# Fitting an antibody Fv to DndE

An arginine on a loop of the DNA sulfur modification protein DndE reaches into the antibody, flanked by acidic residues and a hydrophobic patch. Every structure and binding effect here comes from computation, with none measured.

Target: MERVKLTSTARNQLATIKRRTGIEHNNAICRHALCISLANPSVPPDENFAFAGGLEIDWRTLTGGQDDLYTNLLIVRLLSEGKRVSEDAIRQAFLQHVHRGLSYLVSRREEDLLAELASTLAHTV

Starting Fv: VH: DVQLQESGPSLVKPSQTLSLTCSVTGDSKTYDDWSWIRKFPGNRLEYMGYVIYFDITIYNPSLKSRISITRDTSKNQYYLDLNSVTTEDTATYYCANNDLKYWGQGTLVTVSA VL: DIVLTQSPATLSVTPGNSVSLSCRASQSVGNNLHWYQQKSHESPRLLIKYASTLLSGIPSRFRGRGRGTRFRLSINSVETEDFGMYFCQQSYTQHATFGGGTKLEIK

This is the structural model for those sequences.
Amino acid sequence: MERVKLTSTARNQLATIKRRTGIEHNNAICRHALCISLANPSVPPDENFAFAGGLEIDWRTLTGGQDDLYTNLLIVRLLSEGKRVSEDAIRQAFLQHVHRGLSYLVSRREEDLLAELASTLAHTV
Amino acid sequence: DVQLQESGPSLVKPSQTLSLTCSVTGDSKTYDDWSWIRKFPGNRLEYMGYVIYFDITIYNPSLKSRISITRDTSKNQYYLDLNSVTTEDTATYYCANNDLKYWGQGTLVTVSA
Amino acid sequence: DIVLTQSPATLSVTPGNSVSLSCRASQSVGNNLHWYQQKSHESPRLLIKYASTLLSGIPSRFRGRGRGTRFRLSINSVETEDFGMYFCQQSYTQHATFGGGTKLEIK
């Protein structure tokens, strides 16, 4: 998994989160969104994602150089759900979880959003 | 592209271990899944199991007491061991990878006394 | 285990006619359903992944559709090289399973 794609909806959500918080980096917001969704025990919606007008990001850039950590988090989640593990399955799990996480973040009140994302930025060093 | 080839014995006696090797050439990737599938007489396909990233293995529950799938990434090879075979294990054995996009030619293994 | 039931077991067709093969899953697999062709003395060949995505090099006369528990493979204007076995396979659960196959033969 070398590159990942995000939908135009996710791109717009990232722009909104950046505007509300002043946080400049899509990758940090995506990592937080991913972790929020993975912590939710419910299975995210099964979707066909359309990538026209979206974003494409290197996996290494998105993970902040922690490729194995984030890939393993997705594998463990798939195993816990009794699902097949393959590159395509890992990529689909990433898409489901990051999009669910971004939707959660966008729905938060601005004050709560700033507090939550501040802790994520403190961990990126 | 990736090419796969199975190798091993074509005849195995009951109660022995069936051991096969899949040799991989071409541009394999770290995230590739490595699978074993067999085809019985009568055209029934059975997914035996696969090994993935971090050497995690997933086995067919009906085989899990008898099956082992391992790999040696330095040799670009992965292996099937099936213990305590019977005549019911007679089949054509295939290796495959990348979500079954690439397949070996298959090797017929006969289990008979 | 997810059971995949393919029908019919055998389908006889005159070249030039169109056919449709069925695969039914015992529970929902979303779009995690793939189609393979296997001709005599050959390895299986992936035709369609994720219900409807045609692999590169596969003729456009092949088309897949379906979601959940019901899937179909269509072959428009069957050619002589299309005869052989067709299998569906689900990749939703950890233990992936195959259907029993449909034999496509000349009428």

Numbering is sequential along each chain. HC and LC mark the antibody's heavy and light chains; unprefixed residues are the target's. The arginine, Arg84, initially meets HC Tyr47, HC Tyr50 and HC Asp99. Each mutant is compared with the parent sequence, the best design so far.

## 1. LC Ser91→Trp

This CDR-L3 serine only grazes Arg84. The mutation is predicted to diminish binding. No reliable pose emerges, perhaps because an indole crowds the arginine's surroundings.

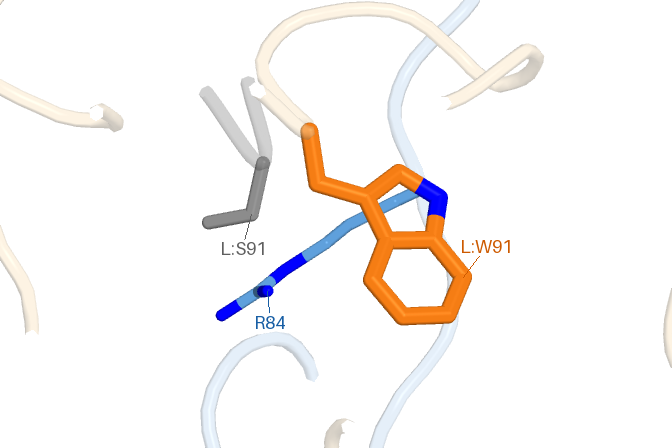
LC Ser91→Trp near Arg84, with the old side chain gray, the new one orange and the target blue. The close-ups each come from a single predicted structure, whose polar contacts are dashed; a bond that most other predictions lack is treated as absent in the text.

## 2. HC Asp99→Gly

In CDR-H3, the aspartate forms a salt bridge with Arg84 and a hydrogen bond with Ser86, though it lies near the like-charged Asp88. Glycine comes out far behind in the prediction. The complex cannot be placed with confidence, suggesting that pairing with the arginine outweighs any repulsion.

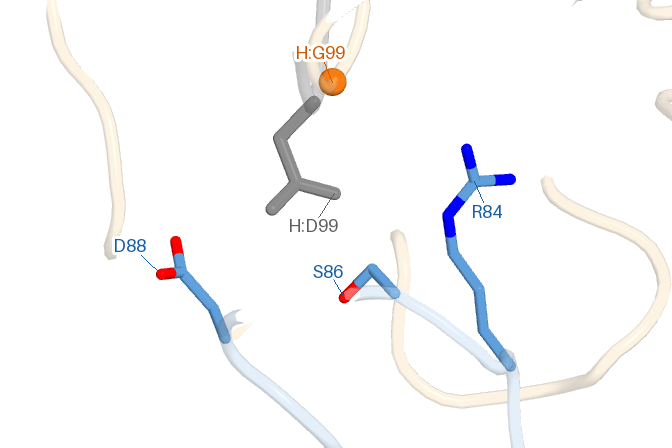
HC Asp99→Gly with Arg84, Ser86 and Asp88.

## 3. HC Ile52→Phe

The CDR-H2 isoleucine rests against Val85. Phenylalanine is favored by the calculation and joins the parent sequence. Its ring keeps Val85 and reaches Ser86 and Ile90, probably burying more hydrophobic surface, although HC Tyr53 leaves Thr71.

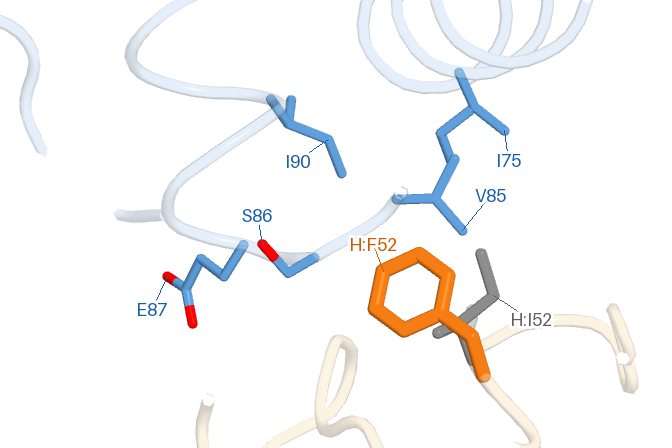
HC Ile52→Phe among Ile75, Val85, Ser86 and Ile90.

## 4. HC Asn98→His and LC Asn32→Trp

Neither asparagine, in CDR-H3 and CDR-L1 respectively, touches the target consistently. The pair is predicted to boost binding and is carried forward. The histidine also lacks a lasting contact, while the tryptophan lies across Asp88, Ala89 and Gln92. Covering this helix is a plausible explanation, but the mutations are not tested separately.

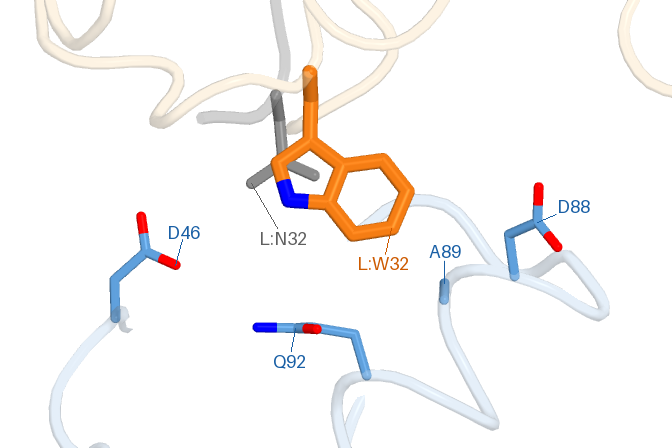
LC Asn32→Trp with Asp88, Ala89 and Gln92.

## 5. HC Phe52→Ile

The phenylalanine now contacts Ile75 alongside Val85, Ser86 and Ile90. The reversion comes out behind in the prediction. Isoleucine reaches only Val85, which HC Tyr50 stops leaning on. HC Tyr53 picks up Thr71, Ile75 and Ile90, but apparently cannot substitute for a ring at position 52.

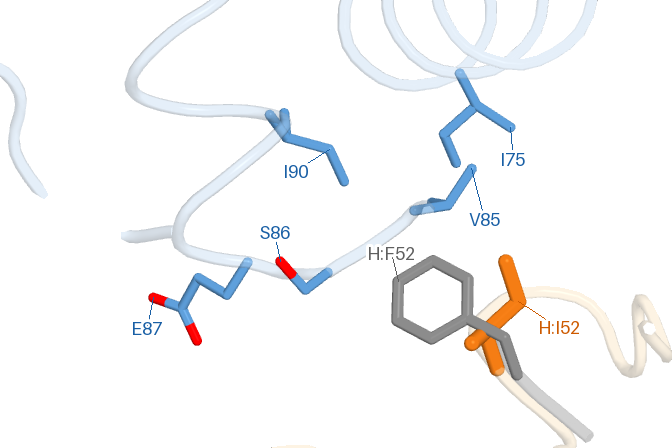
HC Phe52→Ile among Ile75, Val85, Ser86 and Ile90.

## 6. HC Ile58→Leu and LC Gly30→Asn

The CDR-H2 isoleucine brushes Leu79, and the CDR-L1 glycine brushes Asp46. The calculation disfavors this mutant. Leucine settles against Leu79 and asparagine hydrogen-bonds to Asp46, but LC Arg67 loses its salt bridge to Asp46 and HC Tyr50 its packing with Val85. The new contacts may cost more than they return.

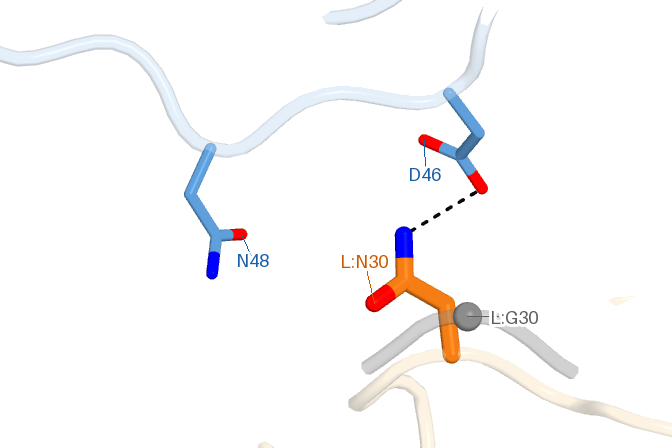
LC Gly30→Asn beside Asp46 and Asn48.

## 7. HC Tyr31→Val and LC Tyr92→Thr

In CDR-H1, HC Tyr31 contacts Met1, Thr71 and Glu87. In CDR-L3, LC Tyr92 lies along Lys83 and makes a main-chain hydrogen bond with Arg84. Together the mutations are predicted to diminish binding. Valine finds no stable partner, and threonine keeps only the main-chain bond. Both are probably too short.

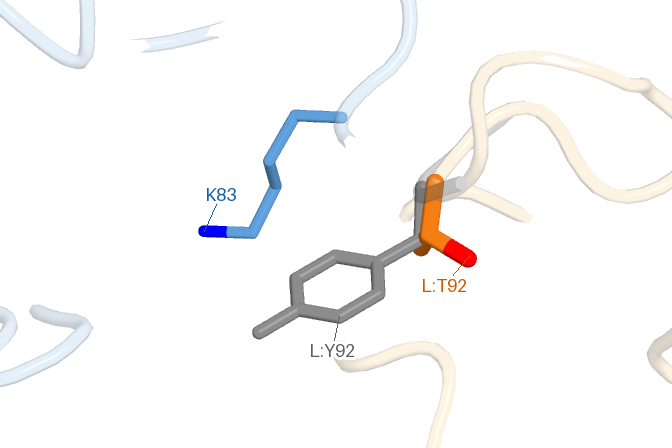
LC Tyr92→Thr beside Lys83.

## 8. HC Phe52→Ser and HC Ile58→Val

The phenylalanine covers the patch around Val85, while the isoleucine just reaches Leu79. This mutant is strongly disfavored by the calculation, with no dependable binding mode. A small polar serine would leave the patch uncovered, consistent with mutant 5, though valine may contribute.

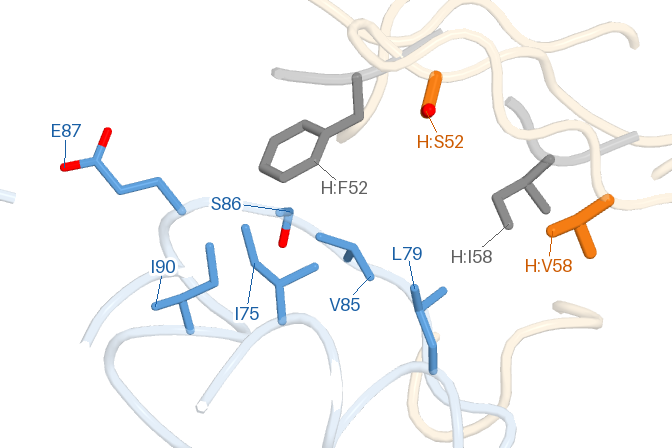
HC Phe52→Ser and HC Ile58→Val with Ile75, Leu79, Val85 and Ile90.

## 9. HC Tyr31→Asn and LC Trp32→Tyr

The tyrosine spans Met1, Thr71 and Glu87; the tryptophan covers Asp88, Ala89 and Gln92. The combination falls far behind in the prediction. Asparagine only skims Glu87, and the new tyrosine only skims Gln92. Lost packing on both chains is the likely cause.

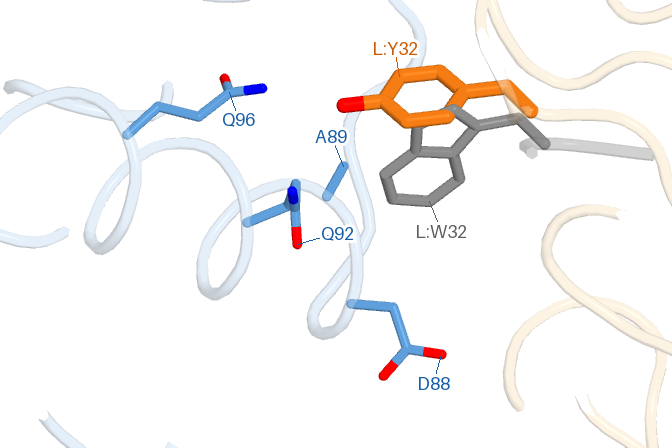
LC Trp32→Tyr with Asp88, Ala89 and Gln92.

## 10. HC Lys29→Tyr

This CDR-H1 lysine makes glancing contact with Glu87. Predicted binding is essentially unchanged, so the parent sequence stays. Tyrosine makes no persistent contact, and there seems to be little to lose in this setting.

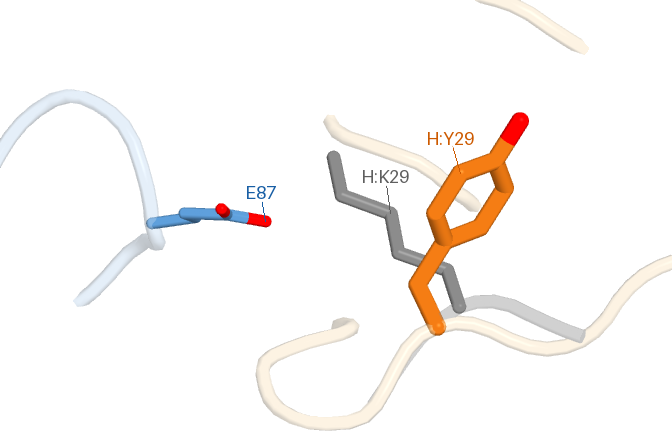
HC Lys29→Tyr near Glu87.

## 11. LC Gly30→Glu and LC Tyr92→Leu

The glycine sits at the edge of Asp46; the tyrosine contacts Lys83 and bonds to the Arg84 main chain. This mutant comes out ahead in the prediction and becomes the parent sequence. Leucine preserves both interactions, so an aromatic ring seems unnecessary there. Glutamate lies against Asp46 despite their shared charge. These contacts do not readily explain the gain.

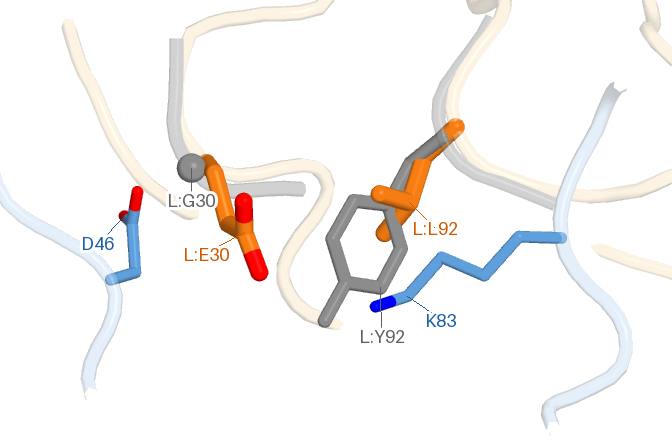
LC Gly30→Glu and LC Tyr92→Leu with Asp46 and Lys83.

## 12. HC Ile56→Leu and LC Thr93→Asn

The CDR-H2 isoleucine touches Ile75, and the CDR-L3 threonine lightly borders Gly82, Lys83 and Arg84. The calculation rates this mutant about level, and it is not retained. Leucine shifts to Leu79 and Val85, while asparagine remains peripheral. HC Tyr50 loses its Val85 packing and LC Gln94 its hydrogen bond to the Leu79 backbone, so gains and losses may cancel.

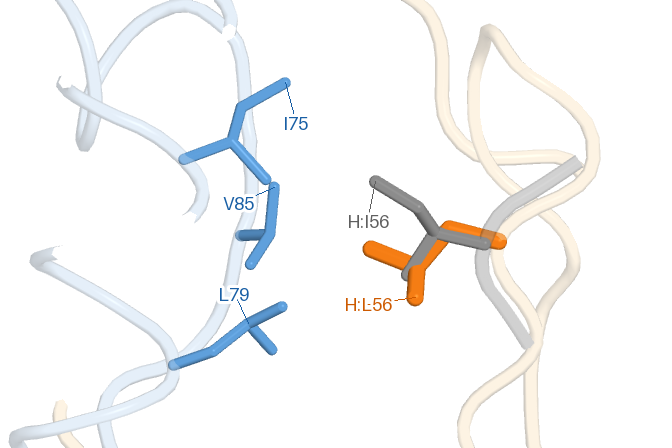
HC Ile56→Leu among Ile75, Leu79 and Val85.

## 13. LC Glu30→Leu and LC Thr93→Ile

The glutamate abuts Asp46, and the threonine skirts the Gly82–Arg84 loop. The pair is predicted to diminish binding sharply. Without a trustworthy pose, the cause is uncertain; hydrophobic side chains may suit these polar margins poorly.

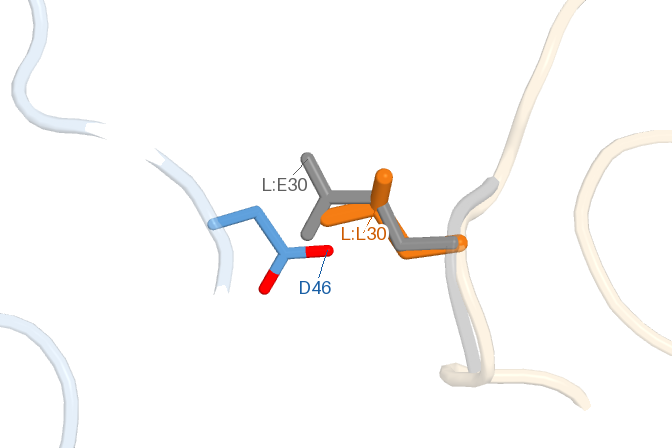
LC Glu30→Leu near Asp46, superposed on the parent pose.

## 14. HC Tyr31→Thr and HC Tyr50→Phe

HC Tyr31 contacts Met1, Thr71 and Glu87, now with a hydrogen bond to Thr71. In CDR-H2, HC Tyr50 lies against Arg84 and Val85 and hydrogen-bonds to the Val85 backbone. The calculation strongly disfavors the mutant. Threonine loses its hold on the target, and phenylalanine keeps the packing but lacks the bonding hydroxyl. The losses appear to spread: HC Lys29 stops leaning on Glu87, LC Trp32 leaves Asp88, and HC Tyr53 loses its hydrogen bond to Asp68.

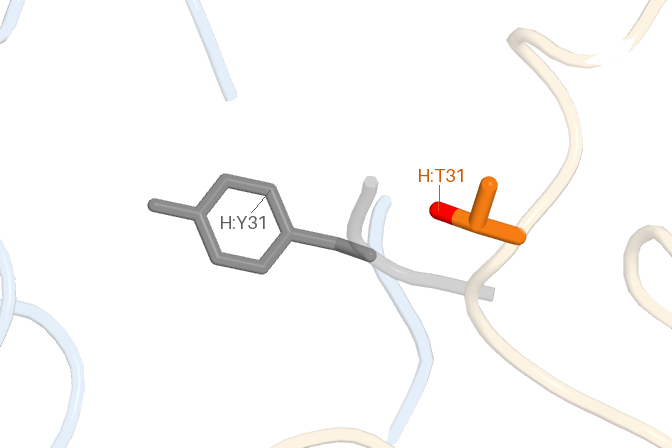
HC Tyr31→Thr, with the parent superposed on the mutant pose and no target residue near enough to draw.

## 15. HC Lys29→Tyr and LC Leu92→Gln

The lysine now forms a salt bridge with Glu87, while the leucine contacts Lys83 and the Arg84 main chain. This mutant comes out far behind in the prediction. Glutamine keeps the leucine's contacts, but tyrosine engages nothing steadily, and HC Tyr31 loses Met1 and Thr71. New contacts from HC Phe54 and HC His98 do not compensate. The lysine may matter more than in mutant 10 now that it is paired, though glutamine could share responsibility.

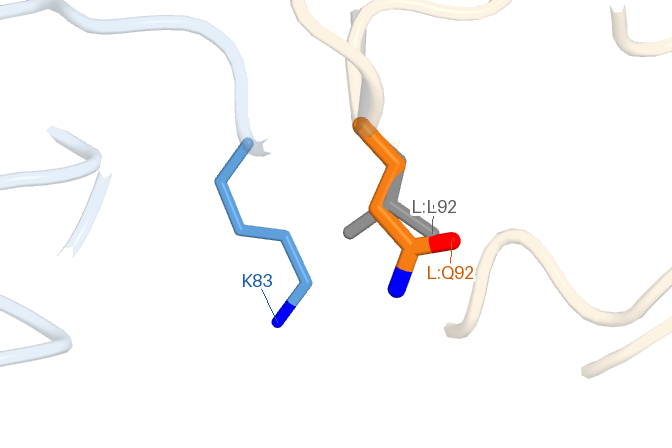
LC Leu92→Gln beside Lys83.

## What DndE asks of a binder

The overall best is mutant 11, carrying HC Ile52→Phe, HC Asn98→His, LC Gly30→Glu, LC Asn32→Trp and LC Tyr92→Leu. It is predicted to bind far better than the starting Fv, with moderate confidence in the modelled interface.

Final Fv: VH: DVQLQESGPSLVKPSQTLSLTCSVTGDSKTYDDWSWIRKFPGNRLEYMGYVFYFDITIYNPSLKSRISITRDTSKNQYYLDLNSVTTEDTATYYCANHDLKYWGQGTLVTVSA VL: DIVLTQSPATLSVTPGNSVSLSCRASQSVENWLHWYQQKSHESPRLLIKYASTLLSGIPSRFRGRGRGTRFRLSINSVETEDFGMYFCQQSLTQHATFGGGTKLEIK

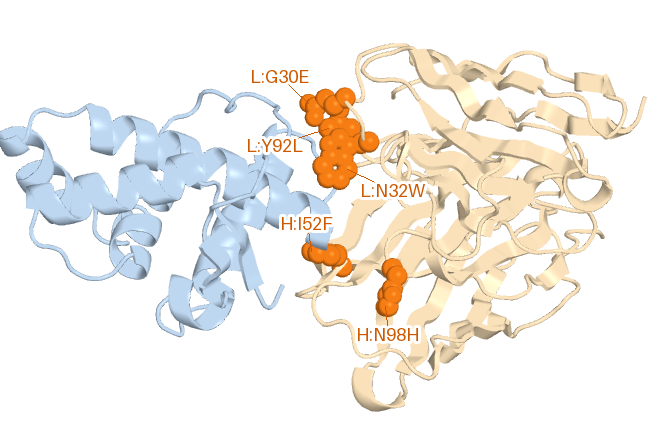
The final complex, with DndE pale blue, the Fv pale orange and the mutated side chains as orange spheres.

The predictions favor surrounding Arg84 with acids and aromatics: HC Asp99 above all, joined in the final model by HC Asp33, HC Tyr47 and HC Tyr50. The clearest gain is phenylalanine at HC 52, over Ile75, Val85 and Ile90.

Paired mutations give weaker support for tyrosines at HC 31 and HC 50, tryptophan at LC 32, and leucine or tyrosine at LC 92 along Lys83. At the edges, the favored design pairs HC Lys29 with Glu87 and LC Arg67 with Asp46.

The calculations argue against removing the HC 99 carboxylate, shrinking the aromatics at HC 31, HC 52 or LC 32, placing tryptophan at LC 91, or making LC 30 and LC 93 hydrophobic together.